Scientist: The target is 6,7-dimethyl-8-ribityllumazine synthase from Planctomycetia: MKTEINGTQGPIPEGNIAIVVSRYNESITGQLLQGARETLLAAGIAEEDIQVIWVSGAWELPLPTSYAARRKETLAVITLGAVIKGETTHDEHINRSVCNALMDIGLATAKPILLGLLTCNTVDQAIQRAGGNMGNKGSECAEAALEMIRVVEEMQDQGTPKVGFHR

The starting design is an 85-residue minibinder: HLEGFAKAAAQLAASPPIAADAVDLVRDNIDEALALDSPEETERFKTRLADRLVEKYGEDNRKYIELTLGVLLEQLENDKRAQQQ

Co-folded model of the target and the binder:
Amino acid sequence: MKTEINGTQGPIPEGNIAIVVSRYNESITGQLLQGARETLLAAGIAEEDIQVIWVSGAWELPLPTSYAARRKETLAVITLGAVIKGETTHDEHINRSVCNALMDIGLATAKPILLGLLTCNTVDQAIQRAGGNMGNKGSECAEAALEMIRVVEEMQDQGTPKVGFHR
Amino acid sequence: HLEGFAKAAAQLAASPPIAADAVDLVRDNIDEALALDSPEETERFKTRLADRLVEKYGEDNRKYIELTLGVLLEQLENDKRAQQQ
Repeated sequence: MKTEINGTQGPIPEGNIAIVVSRYNESITGQLLQGARETLLAAGIAEEDIQVIWVSGAWELPLPTSYAARRKETLAVITLGAVIKGETTHDEHINRSVCNALMDIGLATAKPILLGLLTCNTVDQAIQRAGGNMGNKGSECAEAALEMIRVVEEMQDQGTPKVGFHR
Repeated sequence: HLEGFAKAAAQLAASPPIAADAVDLVRDNIDEALALDSPEETERFKTRLADRLVEKYGEDNRKYIELTLGVLLEQLENDKRAQQQ
């Protein structure tokens, strides 16, 4: 039995990765999506194994995530959005509710749900995180998705004795 | 009133010089920006303005420049739709 599980290396099992992306601030979220897709493709995920689901805003991220996560073939769901403080009167409540719902979906389905909801004080901060000078949050979420898929896969396999290690 | 654009522009004008210049460039071409009527026109306009800023700041900054211009133009489009009630 391994005493350390590290998801940074290893194969990805067969299956699909869903990306649920908000159209709110689409110039920003489109770049998050591009970063996520490019990262998955560079890691060897086939294009036909990546499903993109567009929703109108951050509030709508959880429901399609729940549908995708309950499908047997889904390995992980990446969620992408951008909310800039002060754009709505209830943006803090929306962000908290969405984050809590996404966490609950992941625990209920035992599948990685990646949180790529940018919550920034200014539009420039959001731009910097969507491919500007501070990287791409979508790419980071895709990297984390691959790592978590490997972690979950390895944890699911730990109960099976390895051939040749008995005695 | 171009309230969405003005808010984004103010935040970006307080940022590094590239963002402030992008704001100024869109502002200097505001009549054309408001007249955009298709995604194809918007992309051509954005590319033209981006090329001018890349001339000044270098190709390494193209992605940041295009994102900044895209955000500004998206705010203008949102403002236009809000005006049409």

How does it sit?

Colleague: Every structure and outcome here is computed, not measured. On binder helix 1, Q11, L12 and S15 cover target T122, V123 and D124, while K7 hydrogen-bonds to the target's G86 backbone. On helix 4, Y64, L67 and V71 surround target I127, and K63 rests against target G131. Y64 also hydrogen-bonds to target D124, and G70 and E74 to target S27.

Scientist: Is the F45V+L67I variant a stronger binder?

Colleague: Yes, it is predicted to be stronger, and becomes the working design. I67 keeps leucine's contacts with target Q31 and I127 but trades A130 for G131, and binder Y64 now reaches target G132. Isoleucine may fit this helix end better. Position 45, on helix 3, makes no lasting contact, but this trial cannot divide the credit.

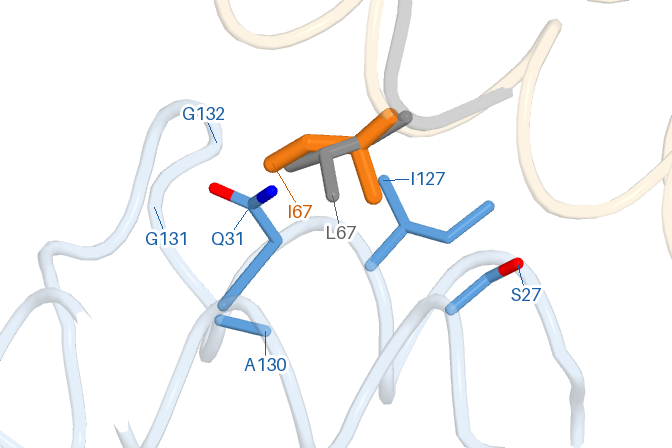
L67I near target Q31, I127, A130 and G131, with the old side chain gray, the new one orange and target residues blue. These views use one predicted model apiece and draw its polar contacts as dashes; only those that persist from model to model count as bonds in the text.

Scientist: Does K63D+I67L push affinity up or down?

Colleague: Down, by prediction, so it is dropped. In the working design, K63 hydrogen-bonds to target Q31 and touches G131; the shorter aspartate holds neither. L67 returns from target G131 to A130. Either change could be responsible.

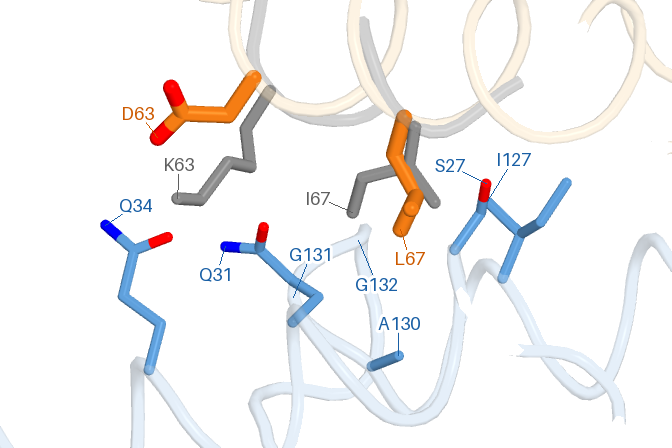
K63D+I67L with target Q31, I127, A130 and G131.

Scientist: Is G70A+Q83N a gain or a loss for binding?

Colleague: A predicted gain, and both mutations are kept. A70 only grazes target S27, giving up glycine's backbone hydrogen bond, while position 83 stays off the target. Binder E74 now lies against target E26, despite their like charges. Alanine may steady helix 4, but the contacts offer no clear explanation.

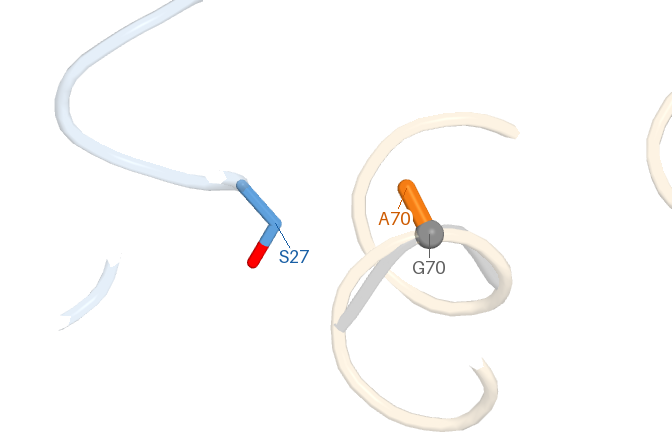
G70A beside target S27.

Scientist: How does L12F affect the thermodynamic favorability of binding?

Colleague: It goes down in the model, so L12 stays. Phenylalanine adds target I127 to leucine's V123 and D124, but binder Q11, Y64 and E74 lose their packing against target T122, G132 and E26, respectively. The larger ring seems to gain its contact at the expense of the wider fit.

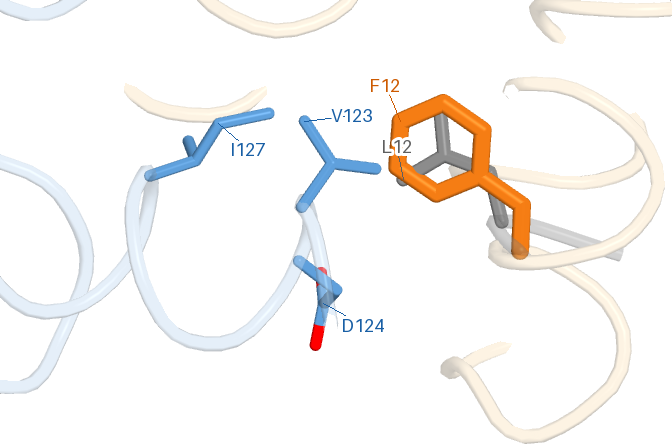
L12F with target V123, D124 and I127.

Scientist: Does G4F+S15A make a stronger binder?

Colleague: No, it is predicted to be far weaker, and is discarded. Position 4 has no lasting contact either way, and A15 sits against target D124 as serine does. Yet binder Q11 loses target T122 and its hydrogen bond to the V123 backbone, and binder L12 also leaves V123. Helix 1 appears to shift, though this trial alone cannot say which mutation moves it.

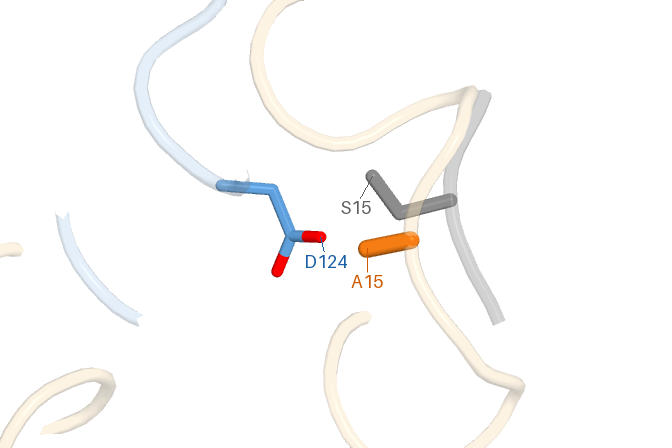
S15A beside target D124.

Scientist: Which way does K63H+V71L push affinity?

Colleague: Sharply down, the prediction says, and neither is kept. In the working design, K63 hydrogen-bonds to target Q31, and V71 nestles against target I28 and I127. The variant cannot be placed reliably. Leucine might crowd that hydrophobic patch, or histidine might fail to replace lysine's bond.

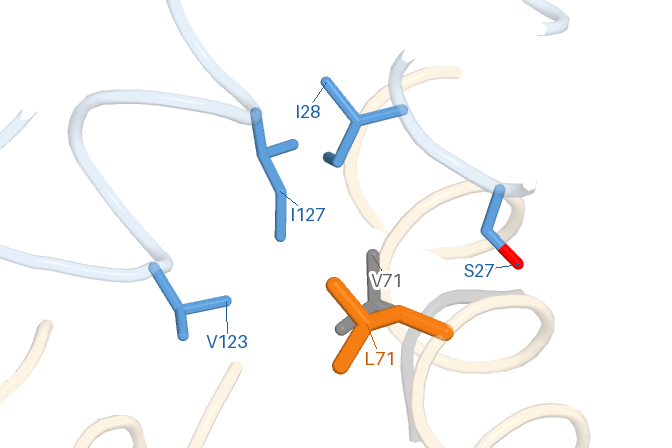
V71L with target S27, I28, V123 and I127.

Scientist: In your view, is Q11D a gain or a loss?

Colleague: Seemingly neither; predicted binding is about the same, and Q11 stays. Glutamine lies against target T122 and V123 and hydrogen-bonds to the V123 backbone, whereas the shorter aspartate only brushes both. That bond therefore looks dispensable on its own.

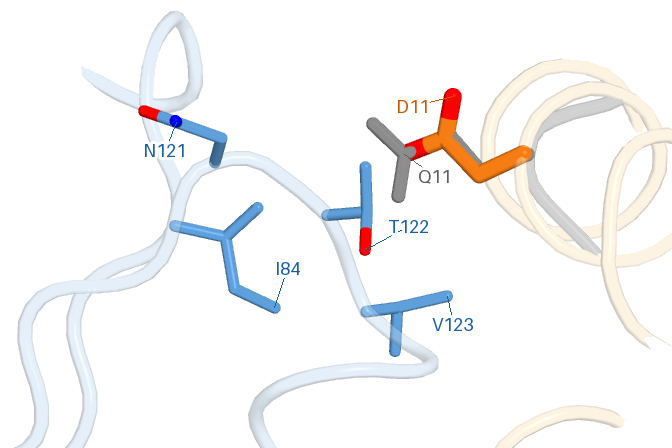
Q11D near target T122 and V123.

Scientist: What does I67Q do to the favorability of binding?

Colleague: It falls steeply in the model, so I67 remains. Isoleucine fits among target Q31, I127 and G131, while glutamine leaves no trustworthy bound arrangement. A polar amide probably suits this spot poorly, since burying it without hydrogen-bond partners is costly.

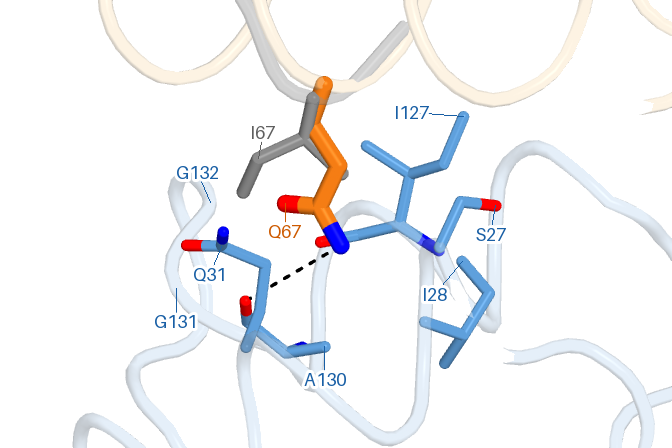
I67Q among target Q31, I127 and G131.

Scientist: Is the I67L+A70G variant a stronger binder?

Colleague: No, it is expected to be much weaker, and is set aside. L67 again swaps target G131 for A130. G70 regains its backbone bond to target S27, and binder E74 is no longer close to the charge of target E26, yet these apparent benefits do not compensate. Since V45 and N83 are still present, I67 and A70 seem valuable as a pair, with their shares unresolved.

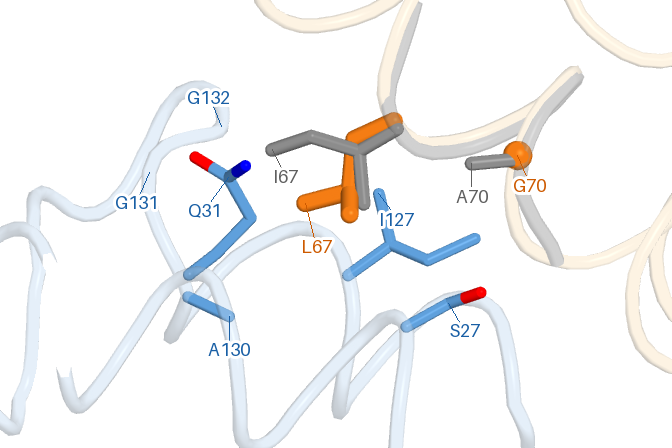
I67L+A70G with target S27, Q31, I127, A130 and G131.

Scientist: Does K7N+A8W move affinity up or down?

Colleague: Neither direction, it seems from the prediction, so the working design stands. N7 loses lysine's faint touch on target G86. W8 spreads across target I84, E87 and V123, where alanine only skims V123. The changes may offset each other, or the added surface may contribute little.

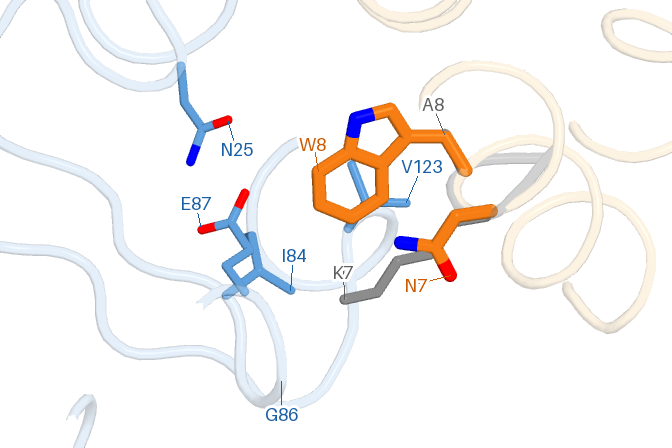
K7N+A8W with target I84, G86, E87 and V123.

Scientist: Would you call S15P+R52V a gain or a loss?

Colleague: A large predicted loss, so it goes no further. Beforehand, S15 rests on target D124, and R52, on helix 3, has no lasting target contact; afterward, the binder has no dependable placement. Proline may distort the end of helix 1, though losing arginine could also unsettle the fold.

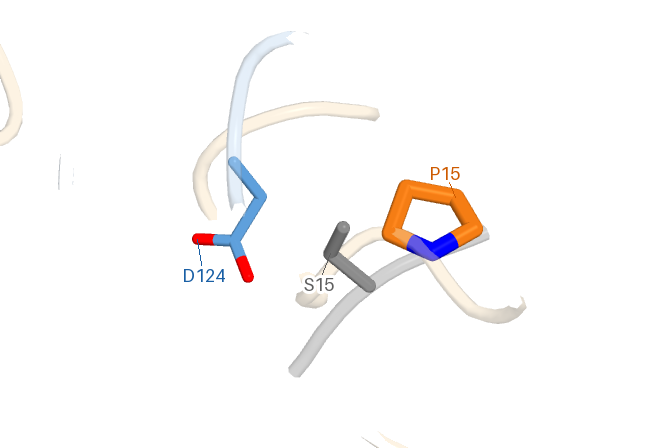
S15P beside target D124.

Scientist: How is the favorability of binding affected by E3P?

Colleague: It goes up in the model, and P3 joins the working design. Neither residue makes a lasting target contact, so contacts do not explain it. Proline is often tolerated in a helix's first turn, and might help set the start of helix 1.

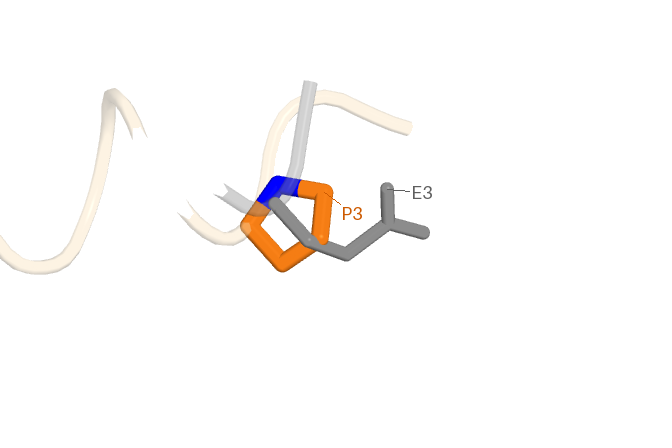
E3P, with no target residue close enough to be drawn.

Scientist: Does A70D give a stronger binder?

Colleague: No, a weaker one by prediction, so A70 stays. D70 turns a light touch on target S27 into a hydrogen bond through its own backbone, but binder Q11 leaves target T122 and binder Y64 leaves target G132. Aspartate's charge or low helix preference may outweigh the bond.

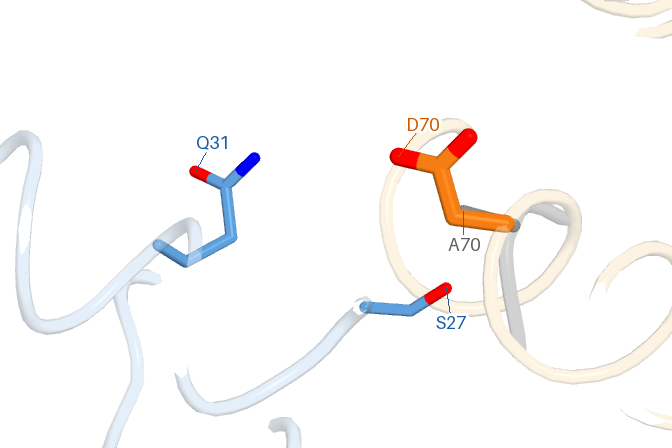
A70D near target S27 and Q31.

Scientist: And does A70K push affinity up or down?

Colleague: Far down in the prediction, and it is dropped. Lysine presses more fully against target S27 than alanine does, but binder K63 loses its bond to target Q31, and binder Q11 loses target T122 and its bond to V123. A long, charged side chain here may disturb the seating of both helices.

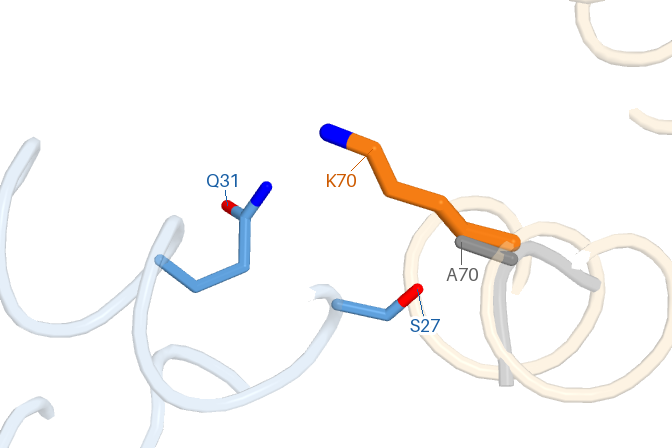
A70K near target S27 and Q31.

Scientist: Is S15Y+E74N a gain or a loss?

Colleague: A heavy loss in modelled binding; neither is adopted. In the working design, S15 meets target D124, and E74 hydrogen-bonds to target S27 and the backbone of E26 and S27. The variant's position is too uncertain to read. Asparagine may lack the reach and charge for those bonds, or tyrosine may be too bulky.

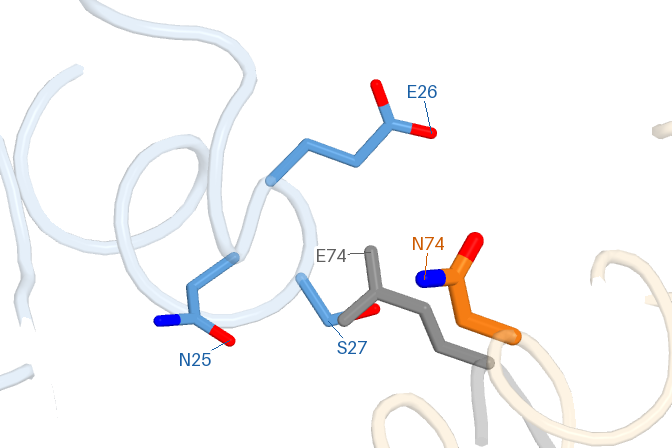
E74N with target N25, E26 and S27.

Scientist: What happens to the favorability of binding with S15A+P16N?

Colleague: It rises greatly in the model, and both enter the working design. A15 keeps serine's contact with target D124. N16, in the following loop, brushes D124 as proline does and also grazes target Q128. That hardly explains the size of the gain; perhaps the loop relaxes without proline. S15A also appears in the much poorer G4F+S15A, so its partner seems to matter, but no trial isolates it.

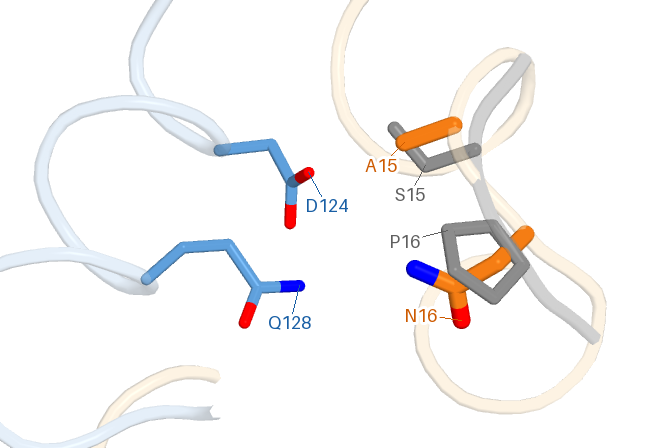
S15A+P16N with target D124 and Q128.

Scientist: Is I67T+E74M a stronger binder?

Colleague: No, it is computed to be far weaker, and is not kept. T67 gains a hydrogen bond to the target's G131 backbone but loses Q31. M74 lies against target E26 and S27 without glutamate's hydrogen bonds. Among other shifts, binder Q75 bonds to target S27, and binder V71 trades target I28 for S27. The new contacts apparently cannot replace the old, though either mutation could dominate.

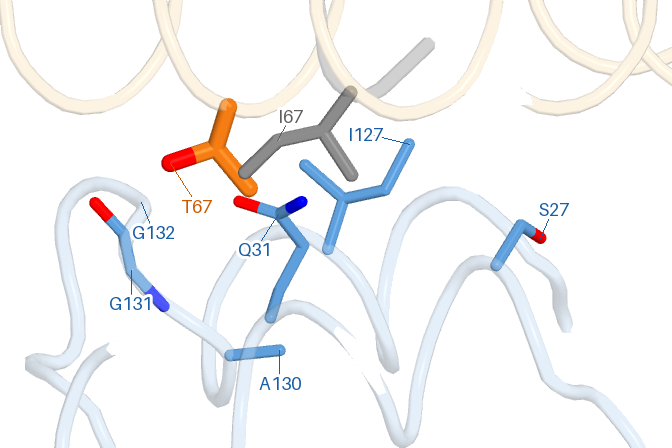
I67T with target Q31, I127 and G131.

Scientist: Does K63L+E74P send affinity up or down?

Colleague: Well down, by prediction, leaving the working design unchanged. L63 settles against target G131, where lysine now only skims Q31, Q34 and G131. P74 loses target N25 and all of glutamate's hydrogen bonds, scarcely reaching S27. Binder A70 gains a backbone bond to target S27 and binder V71 reaches target V123, without making up the difference. Proline could also bend helix 4, but its effect is not isolated.

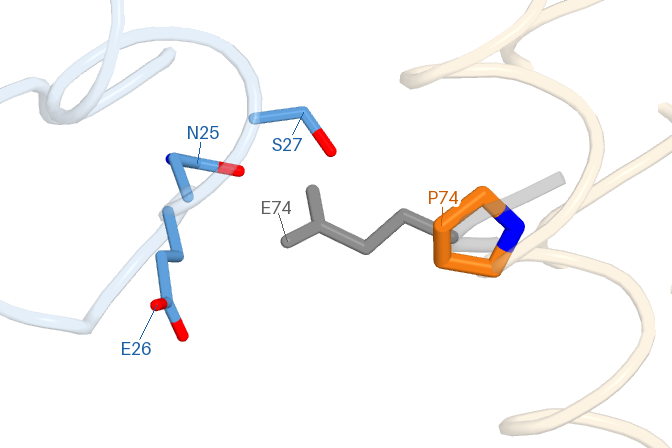
E74P with target N25, E26 and S27.

Scientist: Which design comes out best overall?

Colleague: The one carrying E3P+S15A+P16N+F45V+L67I+G70A+Q83N, which has a confidently modelled interface and is predicted to bind far better than the start: HLPGFAKAAAQLAAANPIAADAVDLVRDNIDEALALDSPEETERVKTRLADRLVEKYGEDNRKYIEITLAVLLEQLENDKRANQQ

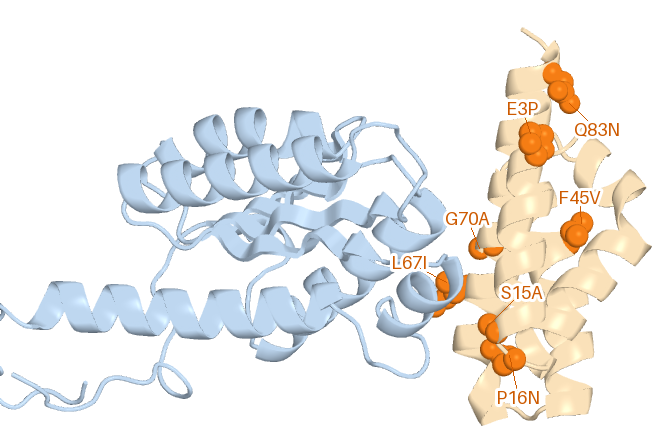
The whole final complex, with the target pale blue, the binder pale orange and side chains that differ from the start as orange spheres.

Scientist: So what does this target want from a binder?

Colleague: The predictions favor moderately sized hydrophobic side chains at the center: binder L12 against target V123, and binder I67 and V71 around target I127. Polar anchors flank them. Binder Y64 bonds to target D124, though no trial varies it. Binder E74 bonds to the backbone of target E26 and S27, at a helix start where a carboxylate is chemically well suited.

They also favor small residues at binder positions 15 and 70, with A15 accompanied by N16 and alanine the preferred choice at 70, along with proline at 3. Position 11 tolerates aspartate, and K7N+A8W makes little difference.

They argue against phenylalanine at 12, glutamine at 67, and aspartate or lysine at 70. Replacing K63, V71 or E74, or putting proline or tyrosine at 15, also looks risky, although that evidence comes only from paired mutations. An added contact tends not to help predicted binding when it unseats the existing ones.